# Editing a minibinder against a putative pterin-4-alpha-carbinolamine dehydratase

A phenylalanine projects from a helix in the middle of this site, offering a broad aromatic face to a binder. The target is a putative pterin-4-alpha-carbinolamine dehydratase from Bacteroidota, and the binder is a 91-residue minibinder. Every structure here, and every gain, loss or lack of change, is computed rather than measured.

Target sequence: MKPVLTDSELHLAIPTLKAWKIENDHLVKHFRFDDFSEAFAFMSRVALLSEKLNHHAHWLAVYNKVSLSLQTHEAGGITEKDLEFARMVDDFAD

Starting binder: RAKPLFDDDDEAEALIEAAARILSKAKTREEMAEAFRQFSELLRRLLAEIPAGDKRRRRQLRVLLRIFDDGLALLEAGGDPFQFDSRPYAS

Predicted complex (target, then binder):
């Protein structure tokens, strides 16, 4: 099991990501798309990534906006798995 | 534009893109429901044809099917067709 990242480790890691922030021990990012159909396609890709990595994000989509919230539930915090997930999501969201 | 997530997942990407194209043209709740219904049915037919040994491909189609089925159930329950929440999917 990957250990929960310390505040120092998160401080160093967050700038290497694209606009992710920490809220309530979760790594959070908000995305905006041209319309609902593109937001839905993005959500579908996130779902496939979650199954591939056996690591699940919490997401909420409202019209053309998607919010992602990541945490490693069994560890009770943000781990390297969450950072890797965020990097992969950034690659297909941009 | 989103880049492909998986090198060997061209079928899943094509299905996602086809669904997005149909959804982008839906103007009413009923058109949206019909789009979800049609793709859920397509995914079920594909799953019925894929050999049990092809576990990766079957898993991917089941994930998509669950998303489309949940969207249709939300629409049929009178929910907002433009809001989706994955809280039931998070561990």
């Amino acid at each position: 099991m990957k250990p929960v990242l310390t505040d120092s480790e998160l401080h160093l890691a967050i700038p290497t990501l694209k606009a992710w922030k920490i809220e309530n021990d979760h790594l959070v990012k908000h995305f905006r798309f041209d319309d609902f159909s593109e937001a839905f396609a993005f959500m579908s890709r996130v779902a496939l990534l979650s199954e591939k990595l056996n690591h699940h994000a919490h997401w909420l989509a409202v019209y053309n906006k998607v919010s992602l919230s990541l945490q490693t539930h069994e560890a009770g915090g943000i781990t390297e798995k969450d950072l890797e997930f965020a990097r992969m999501v950034d690659d297909f969201a941009d | 534009r989103a880049k492909p997530l998986f090198d060997d997942d061209d079928e899943a990407e094509a299905l996602i893109e086809a669904a997005a194209r149909i959804l982008s043209k839906a103007k009413t709740r009923e058109e949206m429901a019909e789009a979800f219904r049609q793709f859920s049915e397509l995914l079920r037919r594909l799953l019925a044809e894929i050999p049990a040994g092809d576990k990766r491909r079957r898993r991917q189609l089941r994930v998509l099917l669950r998303i489309f089925d949940d969207g249709l159930a939300l629409l049929e329950a009178g929910g907002d067709p433009f809001q989706f929440d994955s809280r039931p999917y998070a561990s």

The binder's helices lie against the target helix bearing that phenylalanine, Phe40, along with Ser44, Arg45 and Leu48. Its N-terminal loop reaches target Met88 and Phe92, while its C-terminal loop follows the target strand around Trp59 and Ala61. Each variant is made from the best design so far, called the reference, and compared with it.

## 1. Positions 67, 82, 85 and 86

Ile67→Leu, Phe82→Trp, Asp85→Ile and Ser86→Pro leave computed binding about level, so the reference stays. Trp82 adds a backbone hydrogen bond with target Val62, while Leu67 gives up target Ala47. Ile85 loses a hydrogen bond to target His58, and Pro86, lacking both hydroxyl and amide hydrogen, keeps only its packing against target Trp59. These changes may offset one another.

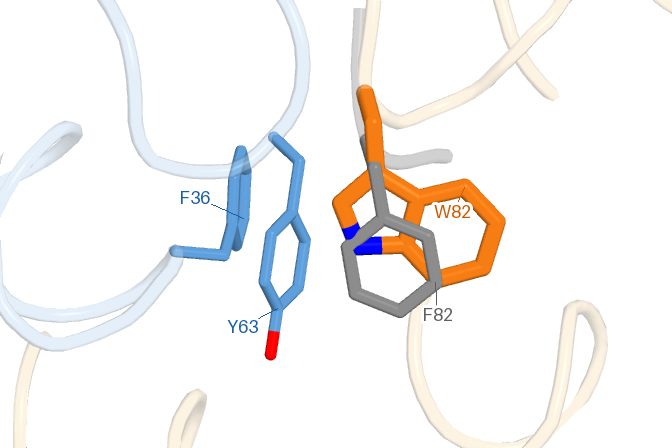
Phe82→Trp beside target Phe36 and Tyr63, with the old side chain gray, the new one orange and target residues blue. In every panel, a dashed line is a polar contact in that particular model; a bond that most other predictions lack is treated as absent in the text.

## 2. Positions 20, 89, 90 and 91

Ala20→Pro, Tyr89→His, Ala90→Thr and Ser91→Arg bring a large predicted loss, and the binder cannot be placed reliably. The three tail residues only graze the target in the reference. Suspicion therefore falls on proline, which could distort helix 1 where Ala20 meets target Ser37.

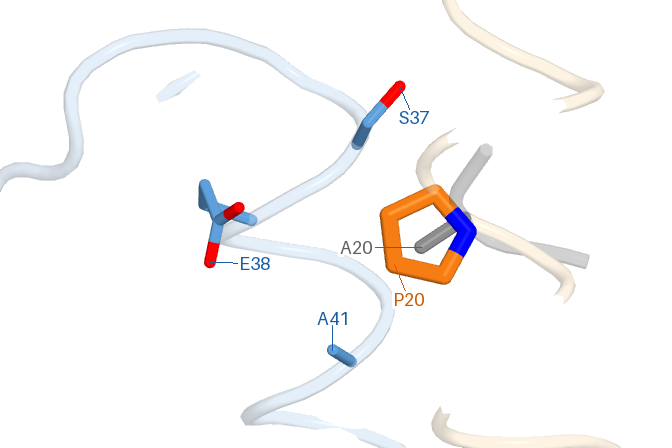
Ala20→Pro near target Ser37, Glu38 and Ala41.

## 3. Positions 2, 63, 67 and 85

With Ala2→Lys, Val63→Asn, Ile67→Val and Asp85→Thr, computed binding goes down sharply. No dependable pose emerges, so the clues lie in the reference, where Val63 and Ile67 together cover target Phe40, Ser44, Ala47, Leu48 and Glu51. A polar amide and a shorter branch plausibly weaken that packing, and Lys2 may repel target Arg45.

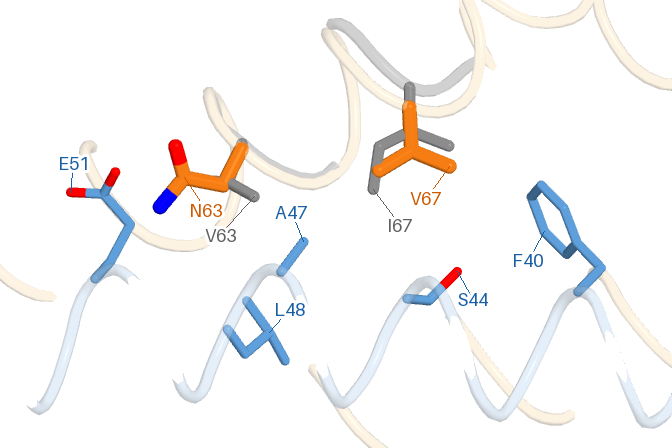
Val63→Asn and Ile67→Val with target Phe40, Ser44, Ala47, Leu48 and Glu51.

## 4. Positions 13 and 16

The predicted effect of Glu13→Tyr with Ile16→Lys is strongly negative, and the binding mode becomes uncertain. In the reference, Glu13 forms a salt bridge with target Arg45, and Ile16 rests against target Ala41, Ser44 and Arg45. Removing the acid while putting a positive charge beside the arginine probably makes a poor match.

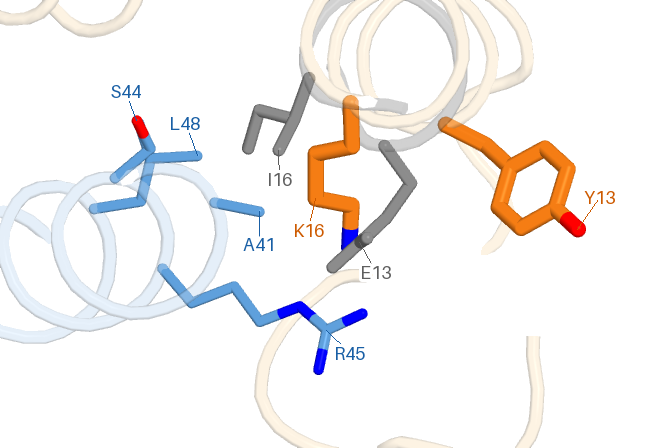
Ile16→Lys and Glu13→Tyr by target Ala41, Ser44, Arg45 and Leu48.

## 5. Positions 3, 5, 64 and 83

The variant carrying Lys3→Glu, Leu5→Lys, Leu64→Lys and Gln83→Tyr is far inferior by the score, with no trustworthy placement. Both leucines have greasy partners: Leu5 meets target Leu49, Met88 and Phe92, and Leu64 meets target Leu48. Stripping water from lysine to fit either spot is likely to be costly.

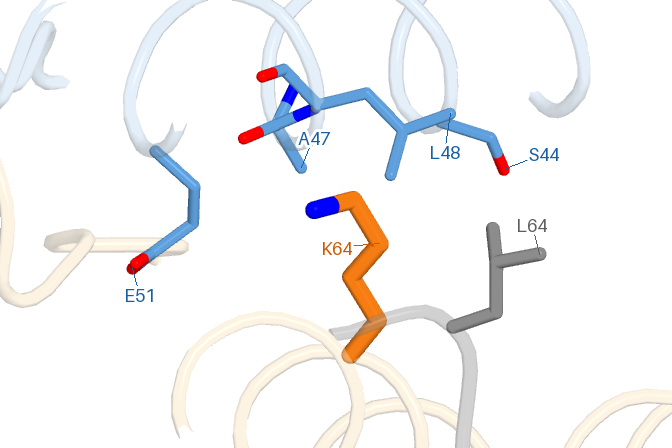
Leu64→Lys, laid onto the reference pose, with target Ser44, Ala47, Leu48 and Glu51.

## 6. Positions 3, 59, 64 and 84

Lys3→Tyr, Arg59→Asn, Leu64→Tyr and Phe84→Leu give a predicted loss. Tyr64 contacts target Ser44 instead of Leu48, which also loses binder Gln60 and Val63, and the shorter Asn59 hardly reaches target Glu51. Leu84 retains target Met43 and Trp59 and the backbone bond with Ala61, so looser packing along helix 3 seems the likelier cause.

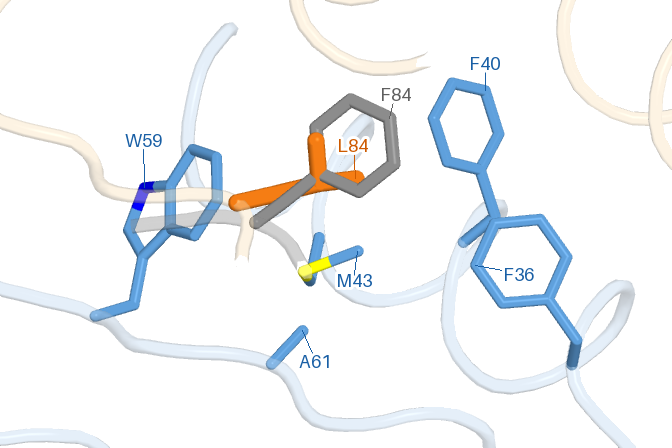
Phe84→Leu among target Phe36, Phe40, Met43, Trp59 and Ala61.

## 7. Positions 13 and 89

After Glu13→Arg and Tyr89→Phe, computed binding drops steeply and the pose is unresolved. Tyr89 only brushes target His56 in the reference. The stronger suspect is the charge reversal, which could turn the salt bridge with target Arg45 into repulsion.

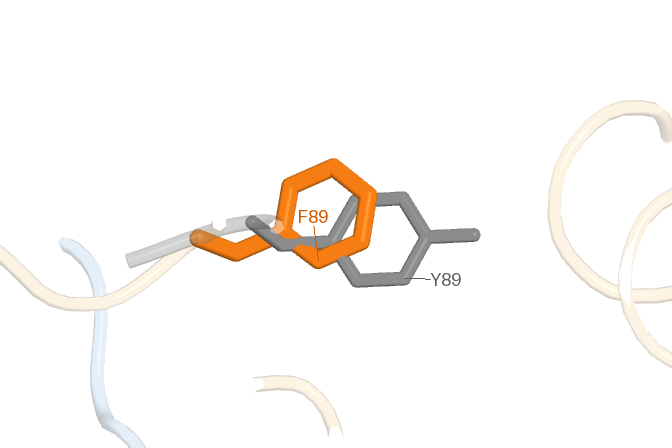
Tyr89→Phe, with no target residue near enough to draw.

## 8. Positions 3, 16, 60 and 81

Lys3→Arg, Ile16→Met, Gln60→Glu and Pro81→Asn have a strongly negative predicted effect, leaving no reliable complex to inspect. Flexible methionine may fit less well than isoleucine against target Ala41, Ser44 and Arg45. Glu60 would also introduce a charge where glutamine lies against target Leu48.

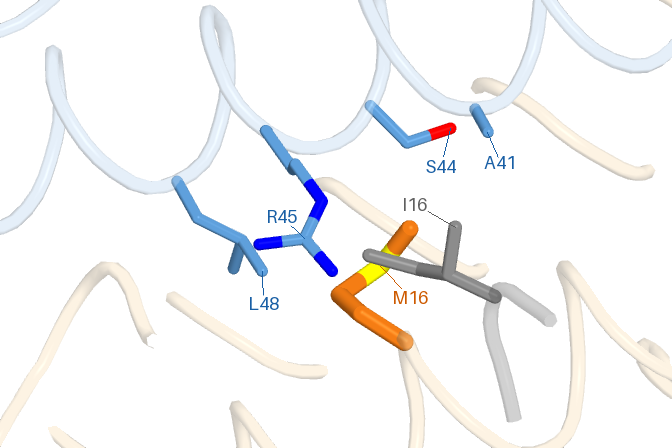
Ile16→Met with target Ala41, Ser44, Arg45 and Leu48.

## 9. Positions 13, 32, 82 and 90

Glu13→Trp, Met32→Leu, Phe82→Leu and Ala90→Gln are roughly neutral by the score and are not kept. The binder shifts: Trp13 lies against target Glu51 and Lys52 instead of Arg45, and binder Ile16 loses its packing. Leu32 moves from target Phe36 to Ser37, Phe40 and Ala41, and Gln90 hydrogen-bonds to the backbone of target Ala57. The new contacts appear to compensate for the old.

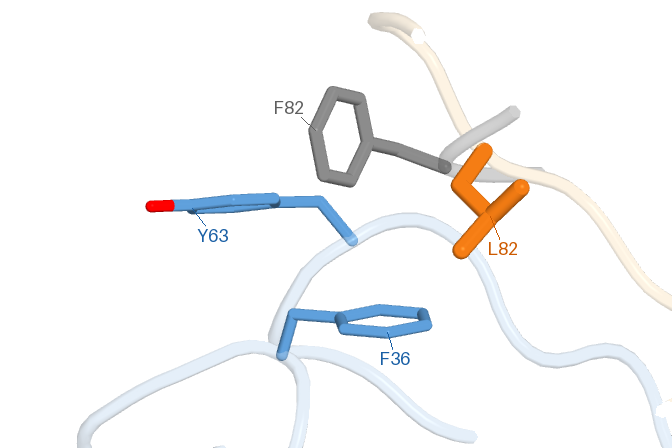
Phe82→Leu next to target Phe36 and Tyr63.

## 10. Positions 16 and 23

Pairing Ile16→Leu with Leu23→Glu produces a large predicted loss and no convincing pose. Leu23 normally lies on target Phe40, whose ring face is a poor partner for a carboxylate. The altered branching at binder position 16 may also contribute.

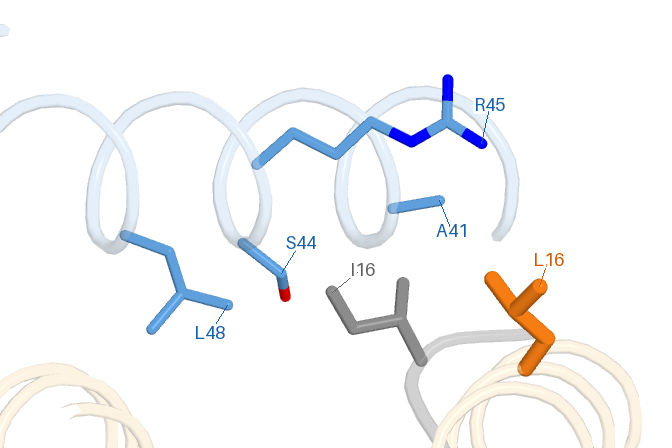
Ile16→Leu facing target Ala41, Ser44, Arg45 and Leu48.

## 11. Positions 6, 13, 23 and 84

Phe6→Gln, Glu13→Asp, Leu23→Asp and Phe84→Leu send computed binding far down, and the new contacts cannot be assigned. An acid again replaces a leucine facing target Phe40, while Gln6 removes the ring lying on target Leu48 and Lys52. Lost hydrophobic coverage is a reasonable explanation.

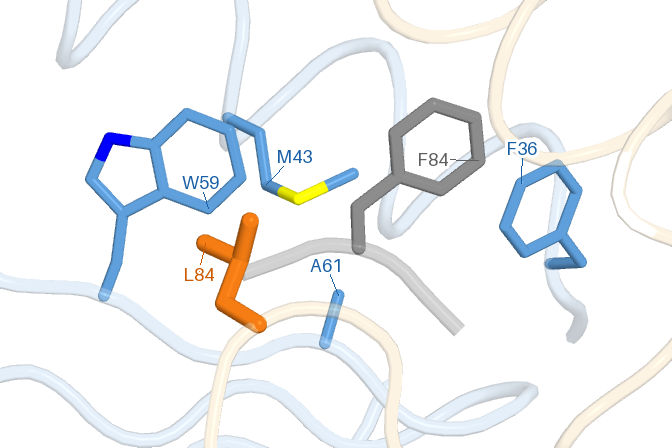
Phe84→Leu, superimposed on the reference pose, with target Phe36, Met43, Trp59 and Ala61.

## 12. Positions 13, 60, 67 and 82

Combining Glu13→Ser, Gln60→Ile, Ile67→Val and Phe82→Tyr is inferior by the score. Ser13 cannot form the salt bridge with target Arg45, Ile60 only skims target Leu48, and Val67 keeps target Phe40 but loses Ser44 and Ala47. Tyr82 preserves its packing without the backbone bond to target Tyr63. Several small deficits probably add up.

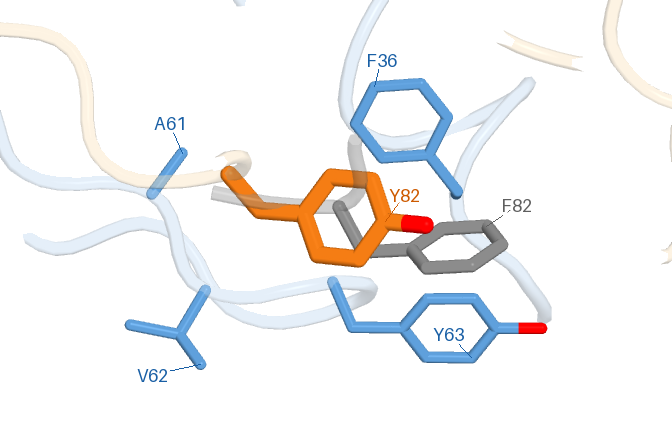
Phe82→Tyr with target Phe36, Ala61, Val62 and Tyr63.

## 13. Positions 2 and 71

Ala2→Leu and Gly71→Asn yield a predicted gain, and this variant becomes the reference. Leu2 gives up alanine's contact with target Arg45 without finding a steady partner, and Asn71 just grazes target Phe36 and Phe40. The binder's own Phe36 now meets target Phe36. These contacts explain little, though replacing glycine may steady helix 3.

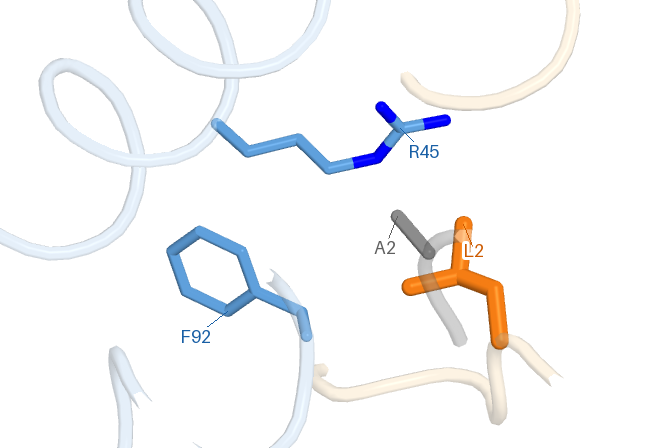
Ala2→Leu near target Arg45 and Phe92.

## 14. Positions 6, 16, 64 and 68

For Phe6→Leu, Ile16→Met, Leu64→Ala and Phe68→Ile, the predicted effect is strongly negative, with the binder's position left in doubt. Phe6 and Leu64 cover target Leu48 in the reference, and Phe68 meets target Phe40. All three shrink while staying nonpolar, which suggests that shape matters as well as greasiness, although Met16 could share the blame.

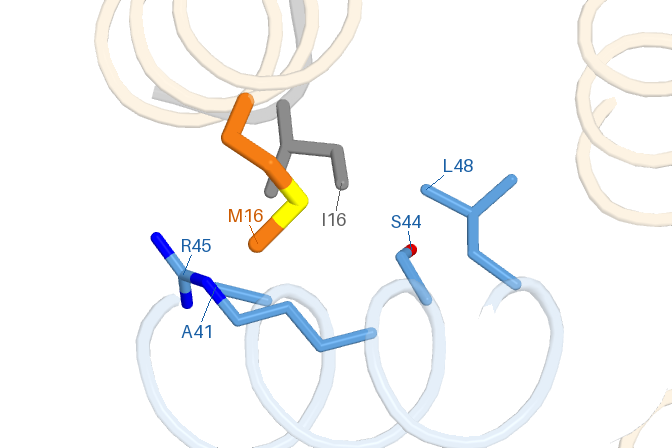
Ile16→Met, overlaid on the reference pose, with target Ala41, Ser44, Arg45 and Leu48.

## 15. Positions 67, 68, 84 and 85

With Ile67→Leu, Phe68→His, Phe84→Ile and Asp85→Leu, computed binding goes up, and all four edits are carried forward. Leu67 still meets target Phe40 and Ser44, His68 keeps a ring against target Phe40, and binder Arg59 picks up target Glu51. Yet Ile84 and Leu85 make only glancing contact, and the backbone bond with target Ala61 disappears. The contacts do not readily account for this gain.

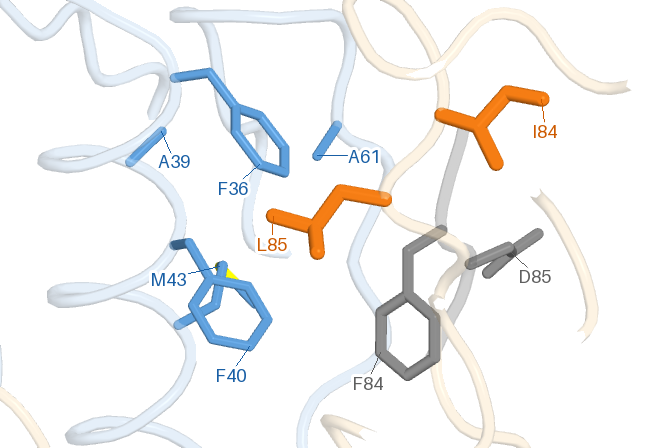
Phe84→Ile and Asp85→Leu, with the old binder laid onto the new pose, beside target Phe36, Ala39, Phe40, Met43 and Ala61.

## 16. Positions 20, 82, 86 and 87

Ala20→Glu, Phe82→Trp, Ser86→Pro and Arg87→Pro make a variant that is superior by the score and becomes the reference. Trp82 adds target Phe36 while keeping the backbone bond with target Tyr63. Both prolines rest on target Trp59, and Pro87 also reaches target Ala47. Proline rings suit aromatic faces and may stiffen this loop. Glu20 extends from target Ser37 to Glu38 and Ala41, despite bringing two acids close together. Trp82 and Pro86 also occur in the neutral first variant, so any benefit from them may depend on the other edits.

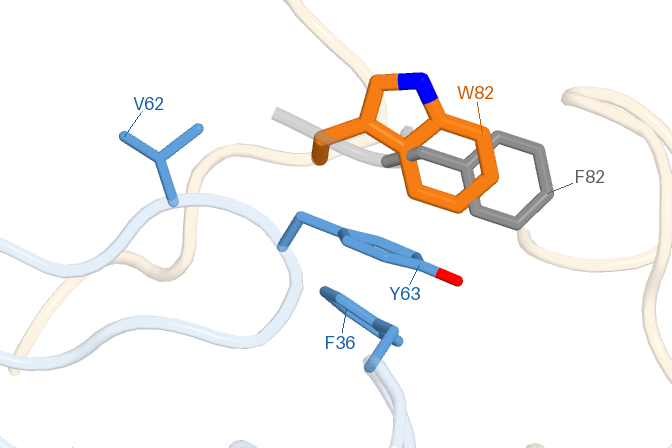
Phe82→Trp against target Phe36, Val62 and Tyr63.

## 17. Positions 23, 36, 67 and 84

Leu23→Ile, Phe36→Met, Leu67→Ile and Ile84→Arg cause a large predicted loss, so the reference stands. There, Ile84 nestles among target Phe36, Ala39, Phe40, Met43 and Ala61, with a backbone bond to Ala61; Arg84 finds no steady contact. The pose shifts, Met36 loses target Phe36, and Trp82 loses its backbone bond with target Tyr63. A charge ill suited to a nonpolar pocket is a likely cause, though the edits are not separated.

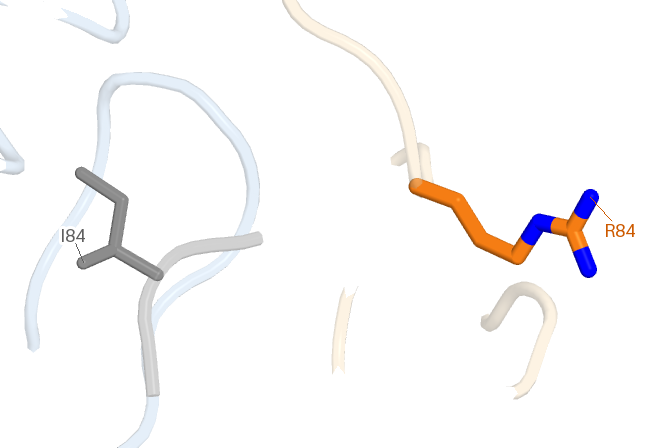
Ile84→Arg, with the old binder laid onto the new pose and no target residue near enough to draw.

## The resulting design and the target's preferences

The best design is variant 16, far superior to the start by the score and with a confidently modelled interface. It carries Ala2→Leu, Ala20→Glu, Ile67→Leu, Phe68→His, Gly71→Asn, Phe82→Trp, Phe84→Ile, Asp85→Leu, Ser86→Pro and Arg87→Pro.

Final binder: RLKPLFDDDDEAEALIEAAERILSKAKTREEMAEAFRQFSELLRRLLAEIPAGDKRRRRQLRVLLRLHDDNLALLEAGGDPWQILPPPYAS

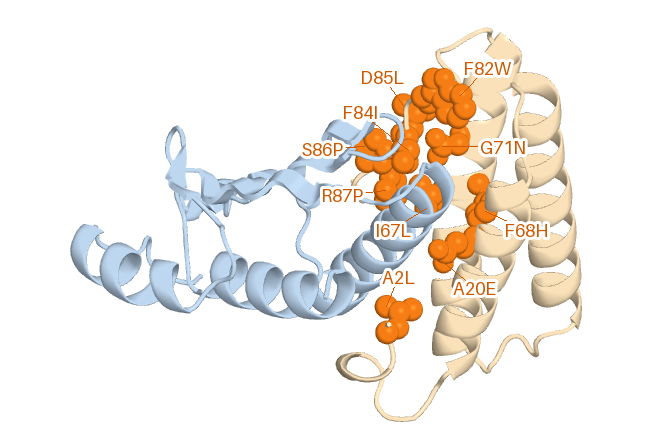
The whole final complex, with the target pale blue, the binder pale orange and side chains that differ from the start as orange spheres.

Because the edits come in groups, preferences at single positions remain inferences. The predictions favor close, mostly nonpolar coverage of the target helix: binder Leu23, Phe36 and Leu67, with a ring at 68, around target Phe40; binder Phe6, Val63 and Leu64 over target Leu48; and binder Ile16 between target Ala41 and Arg45. At the edges, binder Glu13 and Arg59 pair with target Arg45 and Glu51, and binder Leu5 covers target Met88 and Phe92.

Along the target strand, they favor backbone bonds to Ala61 and Tyr63, a bulky hydrophobic residue at binder position 82, a nonpolar one at 84, and prolines against target Trp59. On the binder, they argue against acids at 23, positive charges at 5, 13, 16, 64 or 84, proline within helix 1, replacing Ile16, and trimming Leu64 to alanine or position 67 to valine.